The binder in this study covered a mixed surface on the lysine-2,3-aminomutase C-terminal domain-containing protein from Spirochaetia: a loop near the start of the chain, the β-strand that follows it, and a neighboring helix. The binder itself was an 84-residue miniprotein. Every structure and every effect on binding described here was computed, not measured.

Target sequence: MLKKHKSAPIYLFTQFNHPREITKESTAAIACFVDAGIPAMNQTVLLKGINDSVDTLVQLMQQLVSIRVKPYYLFQGDLVGGTSHFRVPLERGLELEQALRQQLSGLAMPVYAVDLPEGGGKVPLGRTYLEGRDESGAWIFRTADGDKRTYVDP

Starting binder sequence: SERREELLEKILEAFEELLKELRDNPDDEEAPEALVQELQKLLSELRDEDDGDKVIVLNLGPADFDPGDVIYDFTPDFLRAARR

Structure prediction before any mutation:
Amino acid sequence: MLKKHKSAPIYLFTQFNHPREITKESTAAIACFVDAGIPAMNQTVLLKGINDSVDTLVQLMQQLVSIRVKPYYLFQGDLVGGTSHFRVPLERGLELEQALRQQLSGLAMPVYAVDLPEGGGKVPLGRTYLEGRDESGAWIFRTADGDKRTYVDP
Amino acid sequence: SERREELLEKILEAFEELLKELRDNPDDEEAPEALVQELQKLLSELRDEDDGDKVIVLNLGPADFDPGDVIYDFTPDFLRAARR
């Protein structure tokens, strides 16, 4: 019997911070949800001395995609409770984000963000690629590699 | 809503048993098929029984979600320890 479906969408959220957390056990657990039609999303916290390298983050994001988990946020700092011991300097985080964008596909690329305290919300972090307009009104962009491009509105 | 909470409790119990079996039997090549099937059946029932007006998030990590999401924390203690 076909029945009209009015269910709420359900999402699985994970917080894998390092490739070593993607194990036989966690992979099987994720597969149970994904095979049942529940999409999976991952949030990573940038952690000094644990995952604050390009190679580690690239490996993590690619492995997440391989087990059908979409990288969602990459968070600057600990969002739940403060230990500054793992805080990566923001300048370093911006460098990591740029390097990731150069090496990852769009599907594998997370949104680098900070969750501002006291209800300030989640704000994306990253280099500004839009620099403004020239005298003719064309938009000026700078690519991740530092090259200028223009975009003319119709 | 009482039926939804009952289903979520059963889902959490099945999920924790599955993870315990996987952890306790590391040489086993396959997940316990009966537990996988039971979990997937319960998840299907949850989808059929919900009101449809809210987004339900099953969370395997620390909670950090937008306002208005309905959050159910499924993070077992051993996964919390492993994430260090």

The starting design could not be placed on the target with confidence. Each trial introduced mutations into the best design so far, called the parent, and was judged against it. All mutations were in the binder.

Trial 1 combined p.Ser44Asn and p.Arg47Tyr in the second helix, and predicted affinity increased. A defined pose emerged, in which Asn44 hydrogen-bonded to the backbone of target Ala8 while Tyr47 lay against target Ala8 and Pro9. An amide suits an exposed backbone, and an aromatic ring offers a flat face to small nonpolar residues, but neither mutation could be credited alone. Both were carried forward.

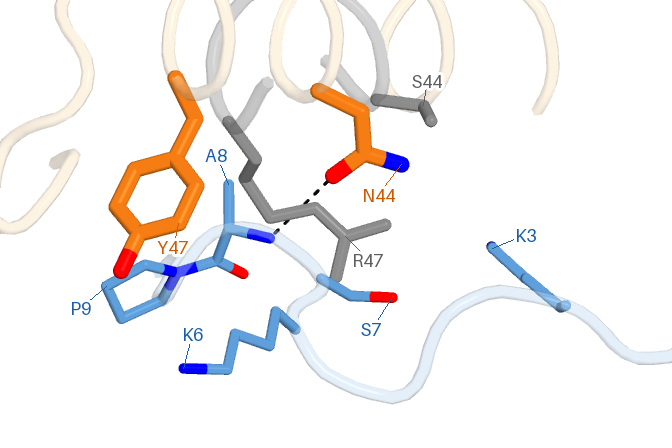
Binder p.Ser44Asn and p.Arg47Tyr near target Ser7, Ala8 and Pro9, with old side chains in gray, new ones in orange and target residues in blue. The close-ups each come from a single predicted structure, whose polar contacts are dashed; only those that persist from model to model count as bonds in the text.

In trial 2, p.Leu18Lys in the first helix was predicted to diminish binding greatly. Leu18 had rested on target Phe33, and with lysine the model no longer settled on a pose. A charged group was probably too costly to bury in this nonpolar contact.

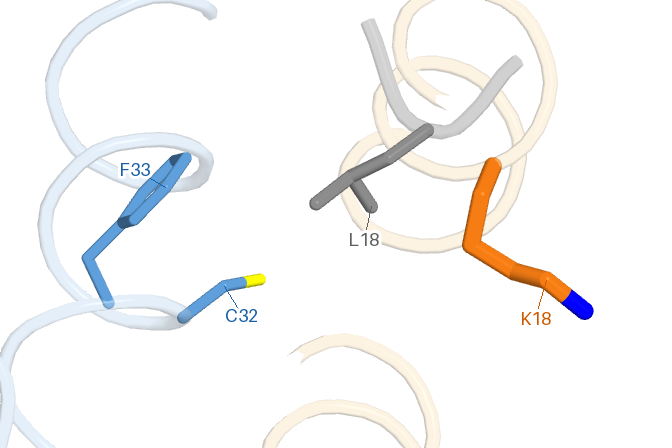
Binder p.Leu18Lys beside target Cys32 and Phe33.

Trial 3 paired p.Asn44Leu with p.Asn59Trp, in the first strand, and scored below the parent. Leu44 touched target Lys6, Ser7 and Ala8, but its side chain could not make the hydrogen bond. Trp59 reached target Phe13, Gln15 and Gln43, where asparagine had only grazed Phe13, and the pose shifted. More contact did not make a better design, although the responsible mutation remained unknown.

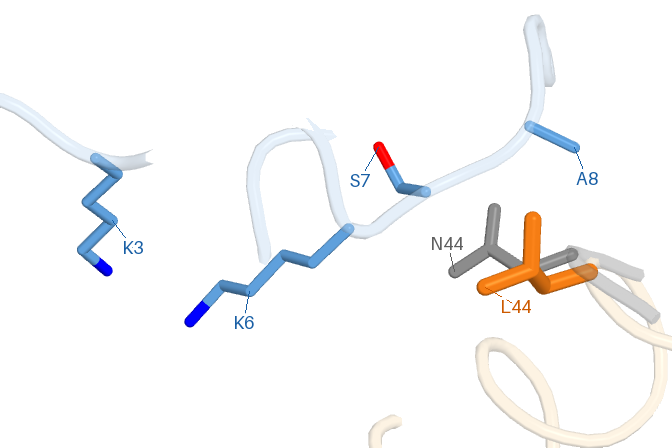
Binder p.Asn44Leu near target Lys6, Ser7 and Ala8.

With p.Tyr47Leu, in trial 4, predicted binding was much weaker. The tyrosine had covered target Ala8 and Pro9, whereas the leucine variant had no reliable placement. Hydrophobicity alone was apparently insufficient, which suggested that the ring's shape or reach mattered.

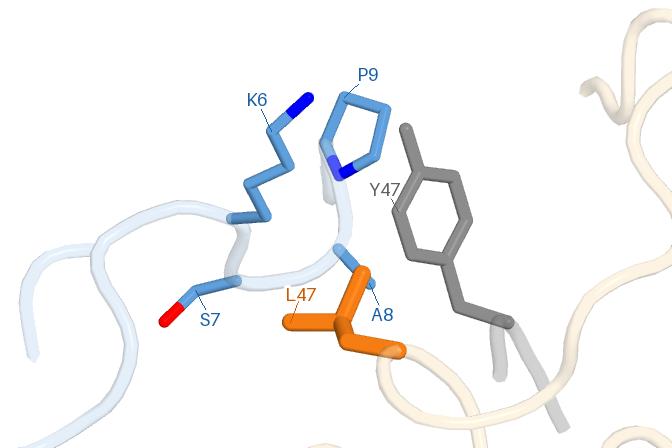
Binder p.Tyr47Leu overlaid on the parent pose, near target Ala8 and Pro9.

Trial 5 introduced p.Leu58Glu in the first strand and p.Arg83Pro in the second, and predicted affinity decreased sharply. No dependable pose remained. Leu58 had done two jobs: its backbone paired with target Tyr11 and Phe13, and its side chain nestled against target Ile10, Leu12 and Phe33. Arg83 had merely brushed target Val80. A carboxylate among those nonpolar residues was a likely cause, though proline could also have disrupted its own strand.

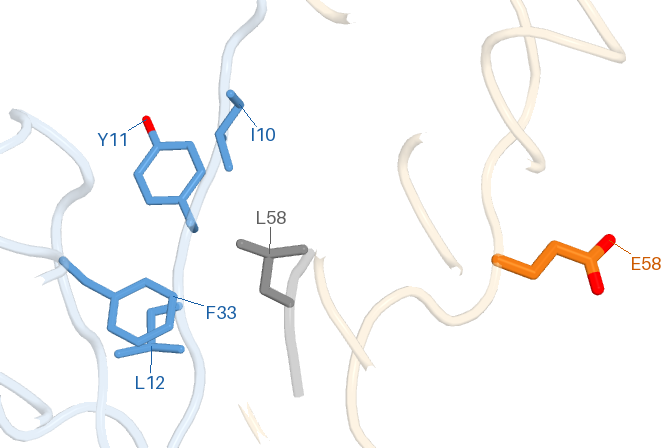
Binder p.Leu58Glu overlaid on the parent pose, near target Ile10, Leu12 and Phe33.

The mutations of trial 6, p.Leu22Met in the first helix and p.Asn44Thr, were together predicted to diminish binding. Methionine touched target Ala29 and Cys32 as leucine had, and threonine kept the hydrogen bond to the backbone of target Ala8. The pose moved, but these preserved contacts did not explain the decline.

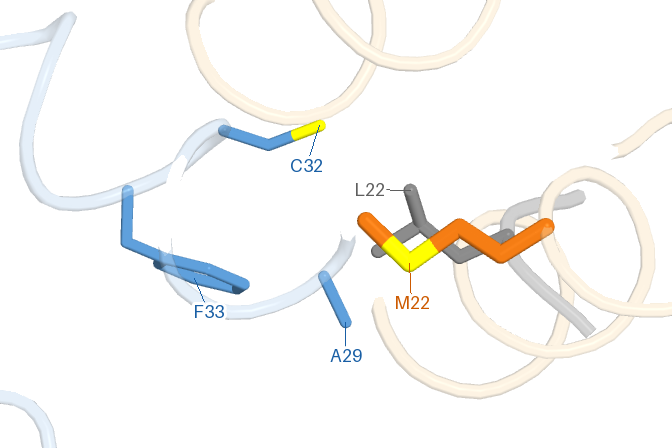
Binder p.Leu22Met beside target Ala29, Cys32 and Phe33.

Trial 7 tested p.Tyr47Gln, which scored far below the parent and left the binder's position uncertain. Glutamine is polar and flexible, with no broad face to lay over target Ala8 and Pro9. That a polar and an aliphatic replacement both fared badly strengthened the case for the ring.

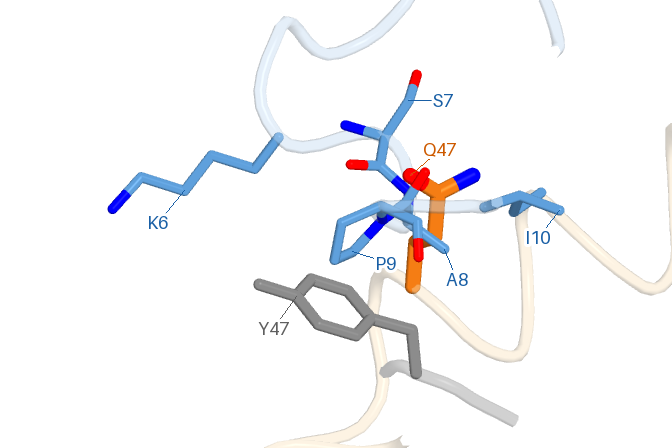
Binder p.Tyr47Gln overlaid on the parent pose, near target Ala8, Pro9 and Ile10.

Predicted affinity decreased steeply in trial 8, with p.Gln40Asp in the second helix. Gln40 had hydrogen-bonded to the backbone of target Ala36 and leaned on target Ile38; the variant gave no convincing pose. Aspartate is shorter and normally cannot donate a side-chain hydrogen bond, so it probably could not replace the amide.

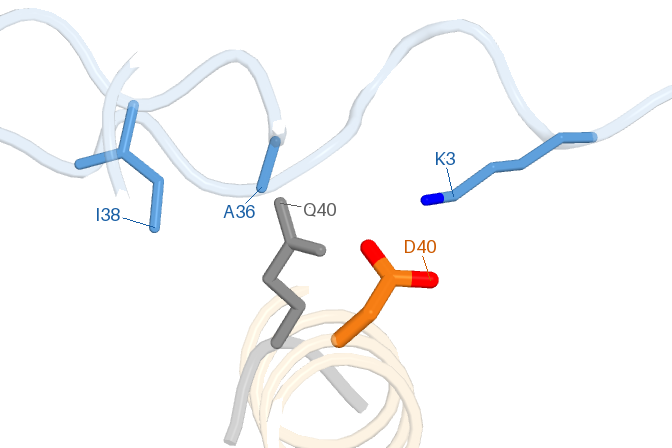
Binder p.Gln40Asp overlaid on the parent pose, near target Ala36 and Ile38.

For p.Tyr47Met with p.Arg83Glu, in trial 9, predicted binding was weaker. Met47 met target Ile10 instead of Ala8 and Pro9, and Glu83 made no lasting contact in place of arginine's glancing one with target Val80. The binder shifted: its Leu22 moved from target Ala29 to Glu25, its Leu19 took up Ala29, and its Pro26 formed a backbone hydrogen bond to target Lys24. Meanwhile, binder Leu18 left target Phe33, and binder Gln40 lost its bond to target Ala36. The new contacts apparently did not repay those given up.

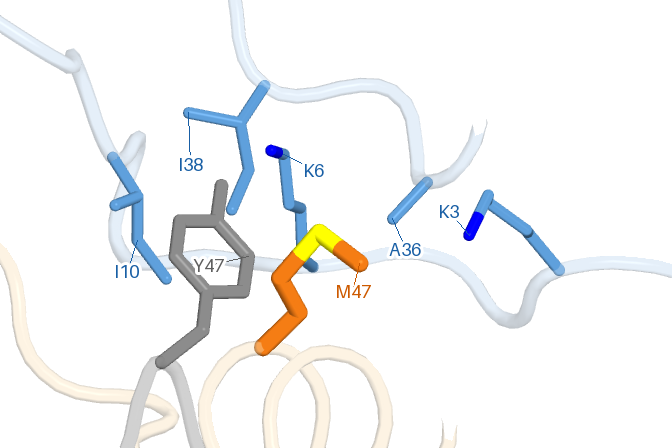
Binder p.Tyr47Met with the old binder overlaid on the new pose, near target Ile10, Ala36 and Ile38.

Trial 10 joined p.Asn44Ala to the loop mutation p.Phe65Gln and was predicted to diminish binding severely. Alanine removed the amide that had bonded to target Ala8, and glutamine removed the ring that had rested on target Phe13. Either loss could have accounted for the absence of a settled pose.

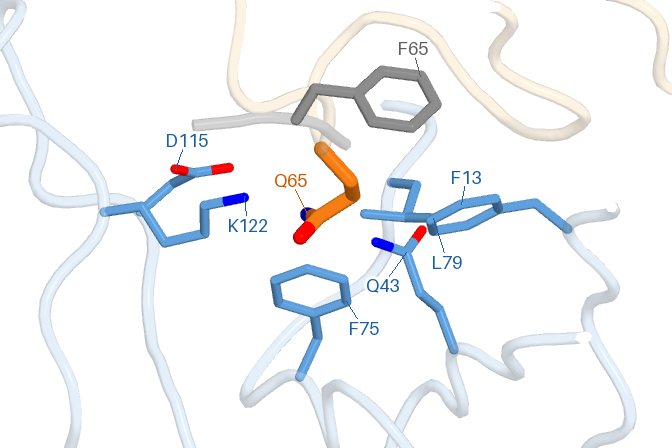
Binder p.Phe65Gln overlaid on the parent pose, near target Phe13, Gln43 and Phe75.

In trial 11, p.Tyr47Pro and p.Arg84Met scored well below the parent, by a large margin. The complex could not be modelled reliably. Arg84, at the binder's tip, had only skimmed target Val80, so suspicion fell mainly on proline, which took the ring away from target Ala8 and Pro9 and tends to break helices.

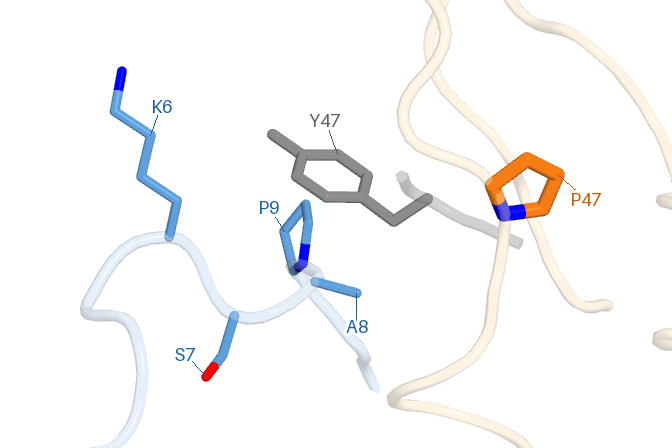
Binder p.Tyr47Pro overlaid on the parent pose, near target Ser7, Ala8 and Pro9.

Trial 12 changed adjacent loop residues through p.Asp64Lys and p.Phe65Gly, and predicted binding was far weaker, with no clear pose. Asp64 had made backbone hydrogen bonds with target Gln43 and Lys122, touched target Phe75 and formed a salt bridge with Lys122, although it also lay near the like-charged target Asp115. Reversing its charge would have sacrificed the salt bridge, while glycine removed the contact with target Phe13 and probably loosened the loop. These effects could not be separated.

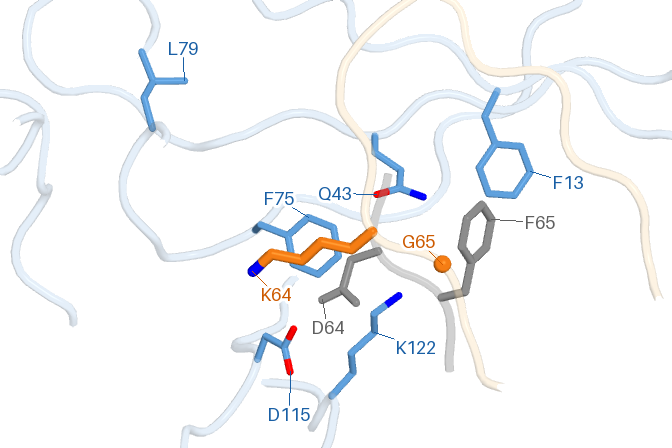
Binder p.Asp64Lys and p.Phe65Gly near target Phe13, Asp115 and Lys122.

With p.Leu18Glu, in trial 13, predicted affinity decreased greatly. The leucine contact with target Phe33 was gone, and the placement became unreliable. Since lysine had done likewise, the problem appeared to be a charge of either sign at a nonpolar site.

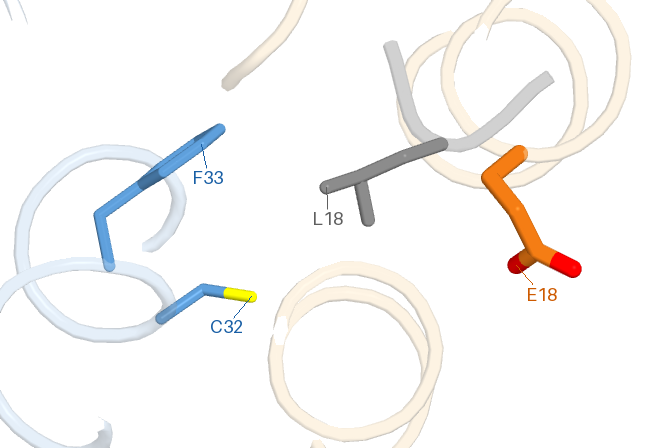
Binder p.Leu18Glu overlaid on the parent pose, beside target Cys32 and Phe33.

Trial 14 made the mutation p.Leu58Phe, which scored below the parent. The penalty was smaller than for the glutamate-containing variant, yet the pose was still uncertain. Phenylalanine kept the nonpolar character, but its rigid ring may have fitted poorly among target Ile10, Leu12 and Phe33 while the backbone was held in strand pairing.

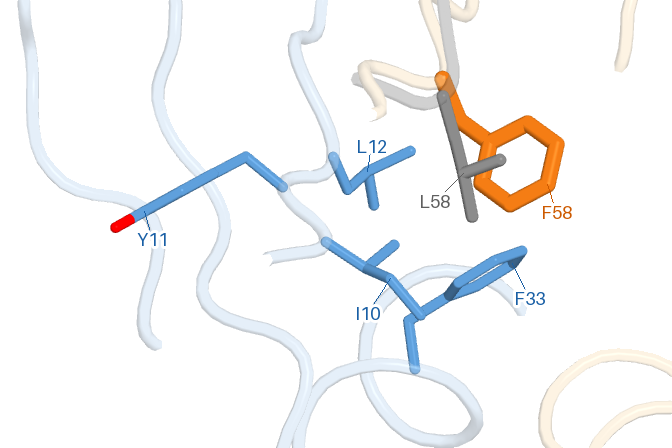
Binder p.Leu58Phe near target Ile10, Leu12 and Phe33.

At the same position, p.Leu58Arg in trial 15 was predicted to diminish binding drastically. No trustworthy pose was found. Arginine brought both bulk and charge to the space that leucine had filled against target Ile10, Leu12 and Phe33. Together, the variants suggested a site selective for shape as well as hydrophobicity.

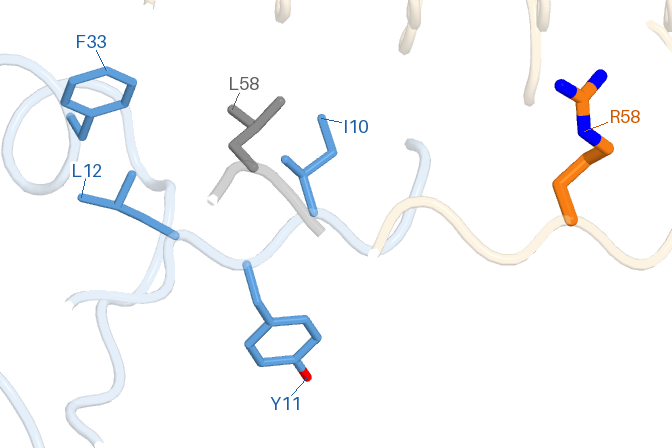
Binder p.Leu58Arg overlaid on the parent pose, near target Ile10, Leu12 and Phe33.

Trial 16 placed p.Ile56Phe in the first strand, and predicted binding was stronger. The backbone hydrogen bonds to target Pro9 and Tyr11 persisted, while the side chain exchanged its contact with target Ile10 for one with Ala8, and the pose shifted. Unlike position 58, this site seemed to have room for a ring, perhaps because it lay toward the end of the paired strand. The variant became the parent.

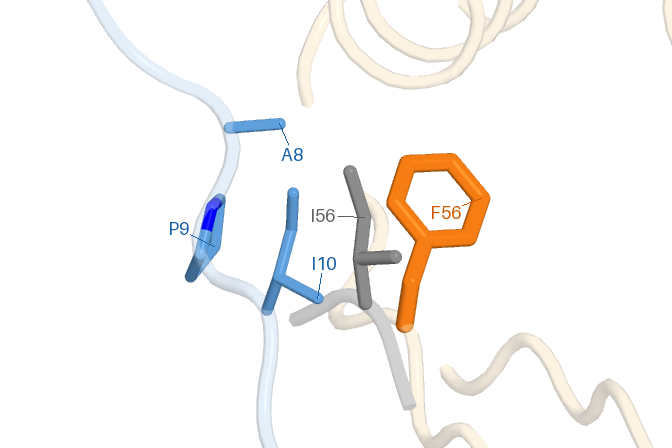
Binder p.Ile56Phe near target Ala8, Pro9 and Ile10.

In trial 17, the loop mutation p.Gly61Asn was predicted to boost binding. Asparagine, like glycine before it, made only marginal contact with target Gln15, so the local contacts did not explain the gain. Farther along the binder, Ile71 now met target Ile50 and Tyr72 met target Leu47. The mutation may have favored a loop shape that brought them into reach, and it was retained.

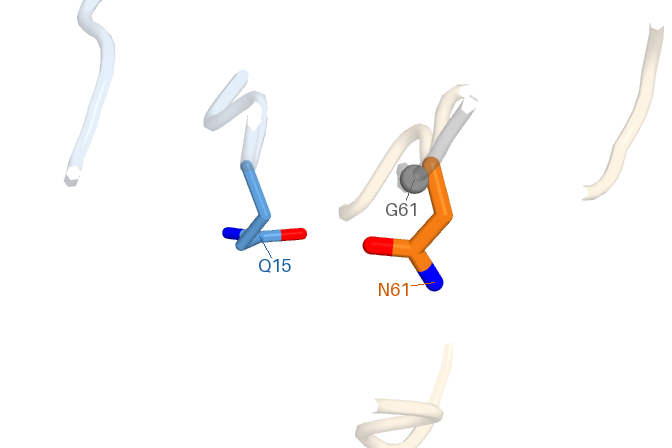
Binder p.Gly61Asn beside target Gln15.

Trial 18 combined p.Tyr47Arg with p.Phe65Asn and scored far below the parent. In that parent, Tyr47 covered target Ser7, Ala8 and Pro9, and Phe65 had come to lie on Ser26 and Ala29 of the target helix. With both rings replaced by polar groups, the model lost its defined pose. This fitted the earlier results at both positions without apportioning the effect.

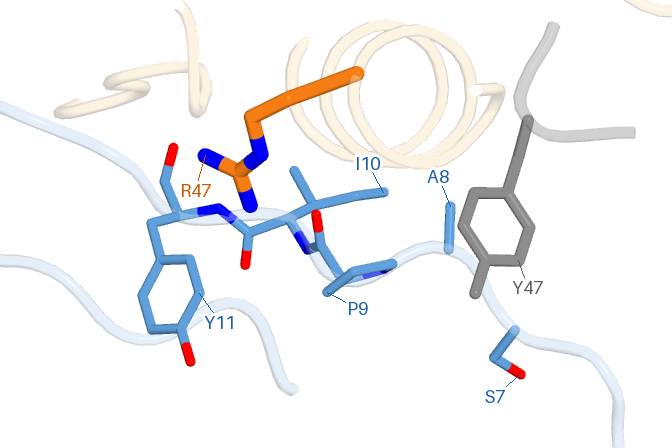
Binder p.Tyr47Arg overlaid on the parent pose, near target Ser7, Ala8 and Pro9.

Trial 19 brought p.Leu18Phe and p.Leu22Ile into the first helix, and predicted affinity increased. Where Leu18 had touched only target Phe33, Phe18 spanned Ala29, Cys32 and Phe33. Position 22 moved from target Ala29 and Cys32 to Glu25, Ala28 and Ala29. Elsewhere, binder Leu39 reached target Phe33 and binder Phe56 gained target Ile10, although binder Glu33 came close to the like-charged target Asp35. Broader nonpolar coverage of the target helix plausibly outweighed that repulsion. Both mutations were kept, with the credit belonging to the pair.

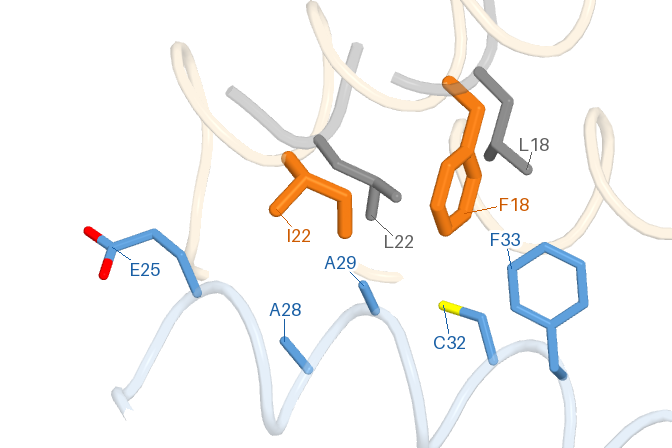
Binder p.Leu18Phe and p.Leu22Ile against target Glu25, Ala28, Ala29, Cys32 and Phe33.

That variant was the best design overall. It carried p.Leu18Phe, p.Leu22Ile, p.Ser44Asn, p.Arg47Tyr, p.Ile56Phe and p.Gly61Asn, scored far above the starting design, and had a confidently predicted interface.

Final binder sequence: SERREELLEKILEAFEEFLKEIRDNPDDEEAPEALVQELQKLLNELYDEDDGDKVFVLNLNPADFDPGDVIYDFTPDFLRAARR

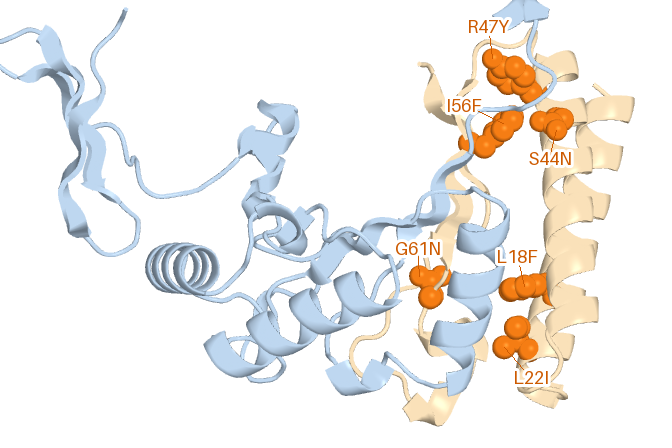
The whole final complex, with the target in pale blue, the binder in pale orange and side chains that differ from the start as orange spheres.

Taken together, the predictions favored a binder that paired with the target's strand and covered the nonpolar surface beside it. Binder Phe56, Leu58 and Leu60 supplied backbone hydrogen bonds along target Pro9 to Gln15. Position 58 did best with leucine, whereas position 56 benefited from an aromatic ring. Against the target helix, from Glu25 to Phe33, the preferred combination was Phe18 with Ile22, accompanied by Phe65, a residue never mutated on its own.

Target Ala8 and Pro9 were best covered by tyrosine at binder position 47, and every variant that replaced it fared worse. The favored polar contacts were amides directed at the target backbone: binder Gln40 at Ala36 and, on less direct evidence, binder Asn44 at Ala8. Asparagine was also preferred to glycine at position 61, apparently for indirect reasons. The predictions argued against charge at binder positions 18 and 58, a ring at 58, aspartate at 40 and the loss of the ring at 47.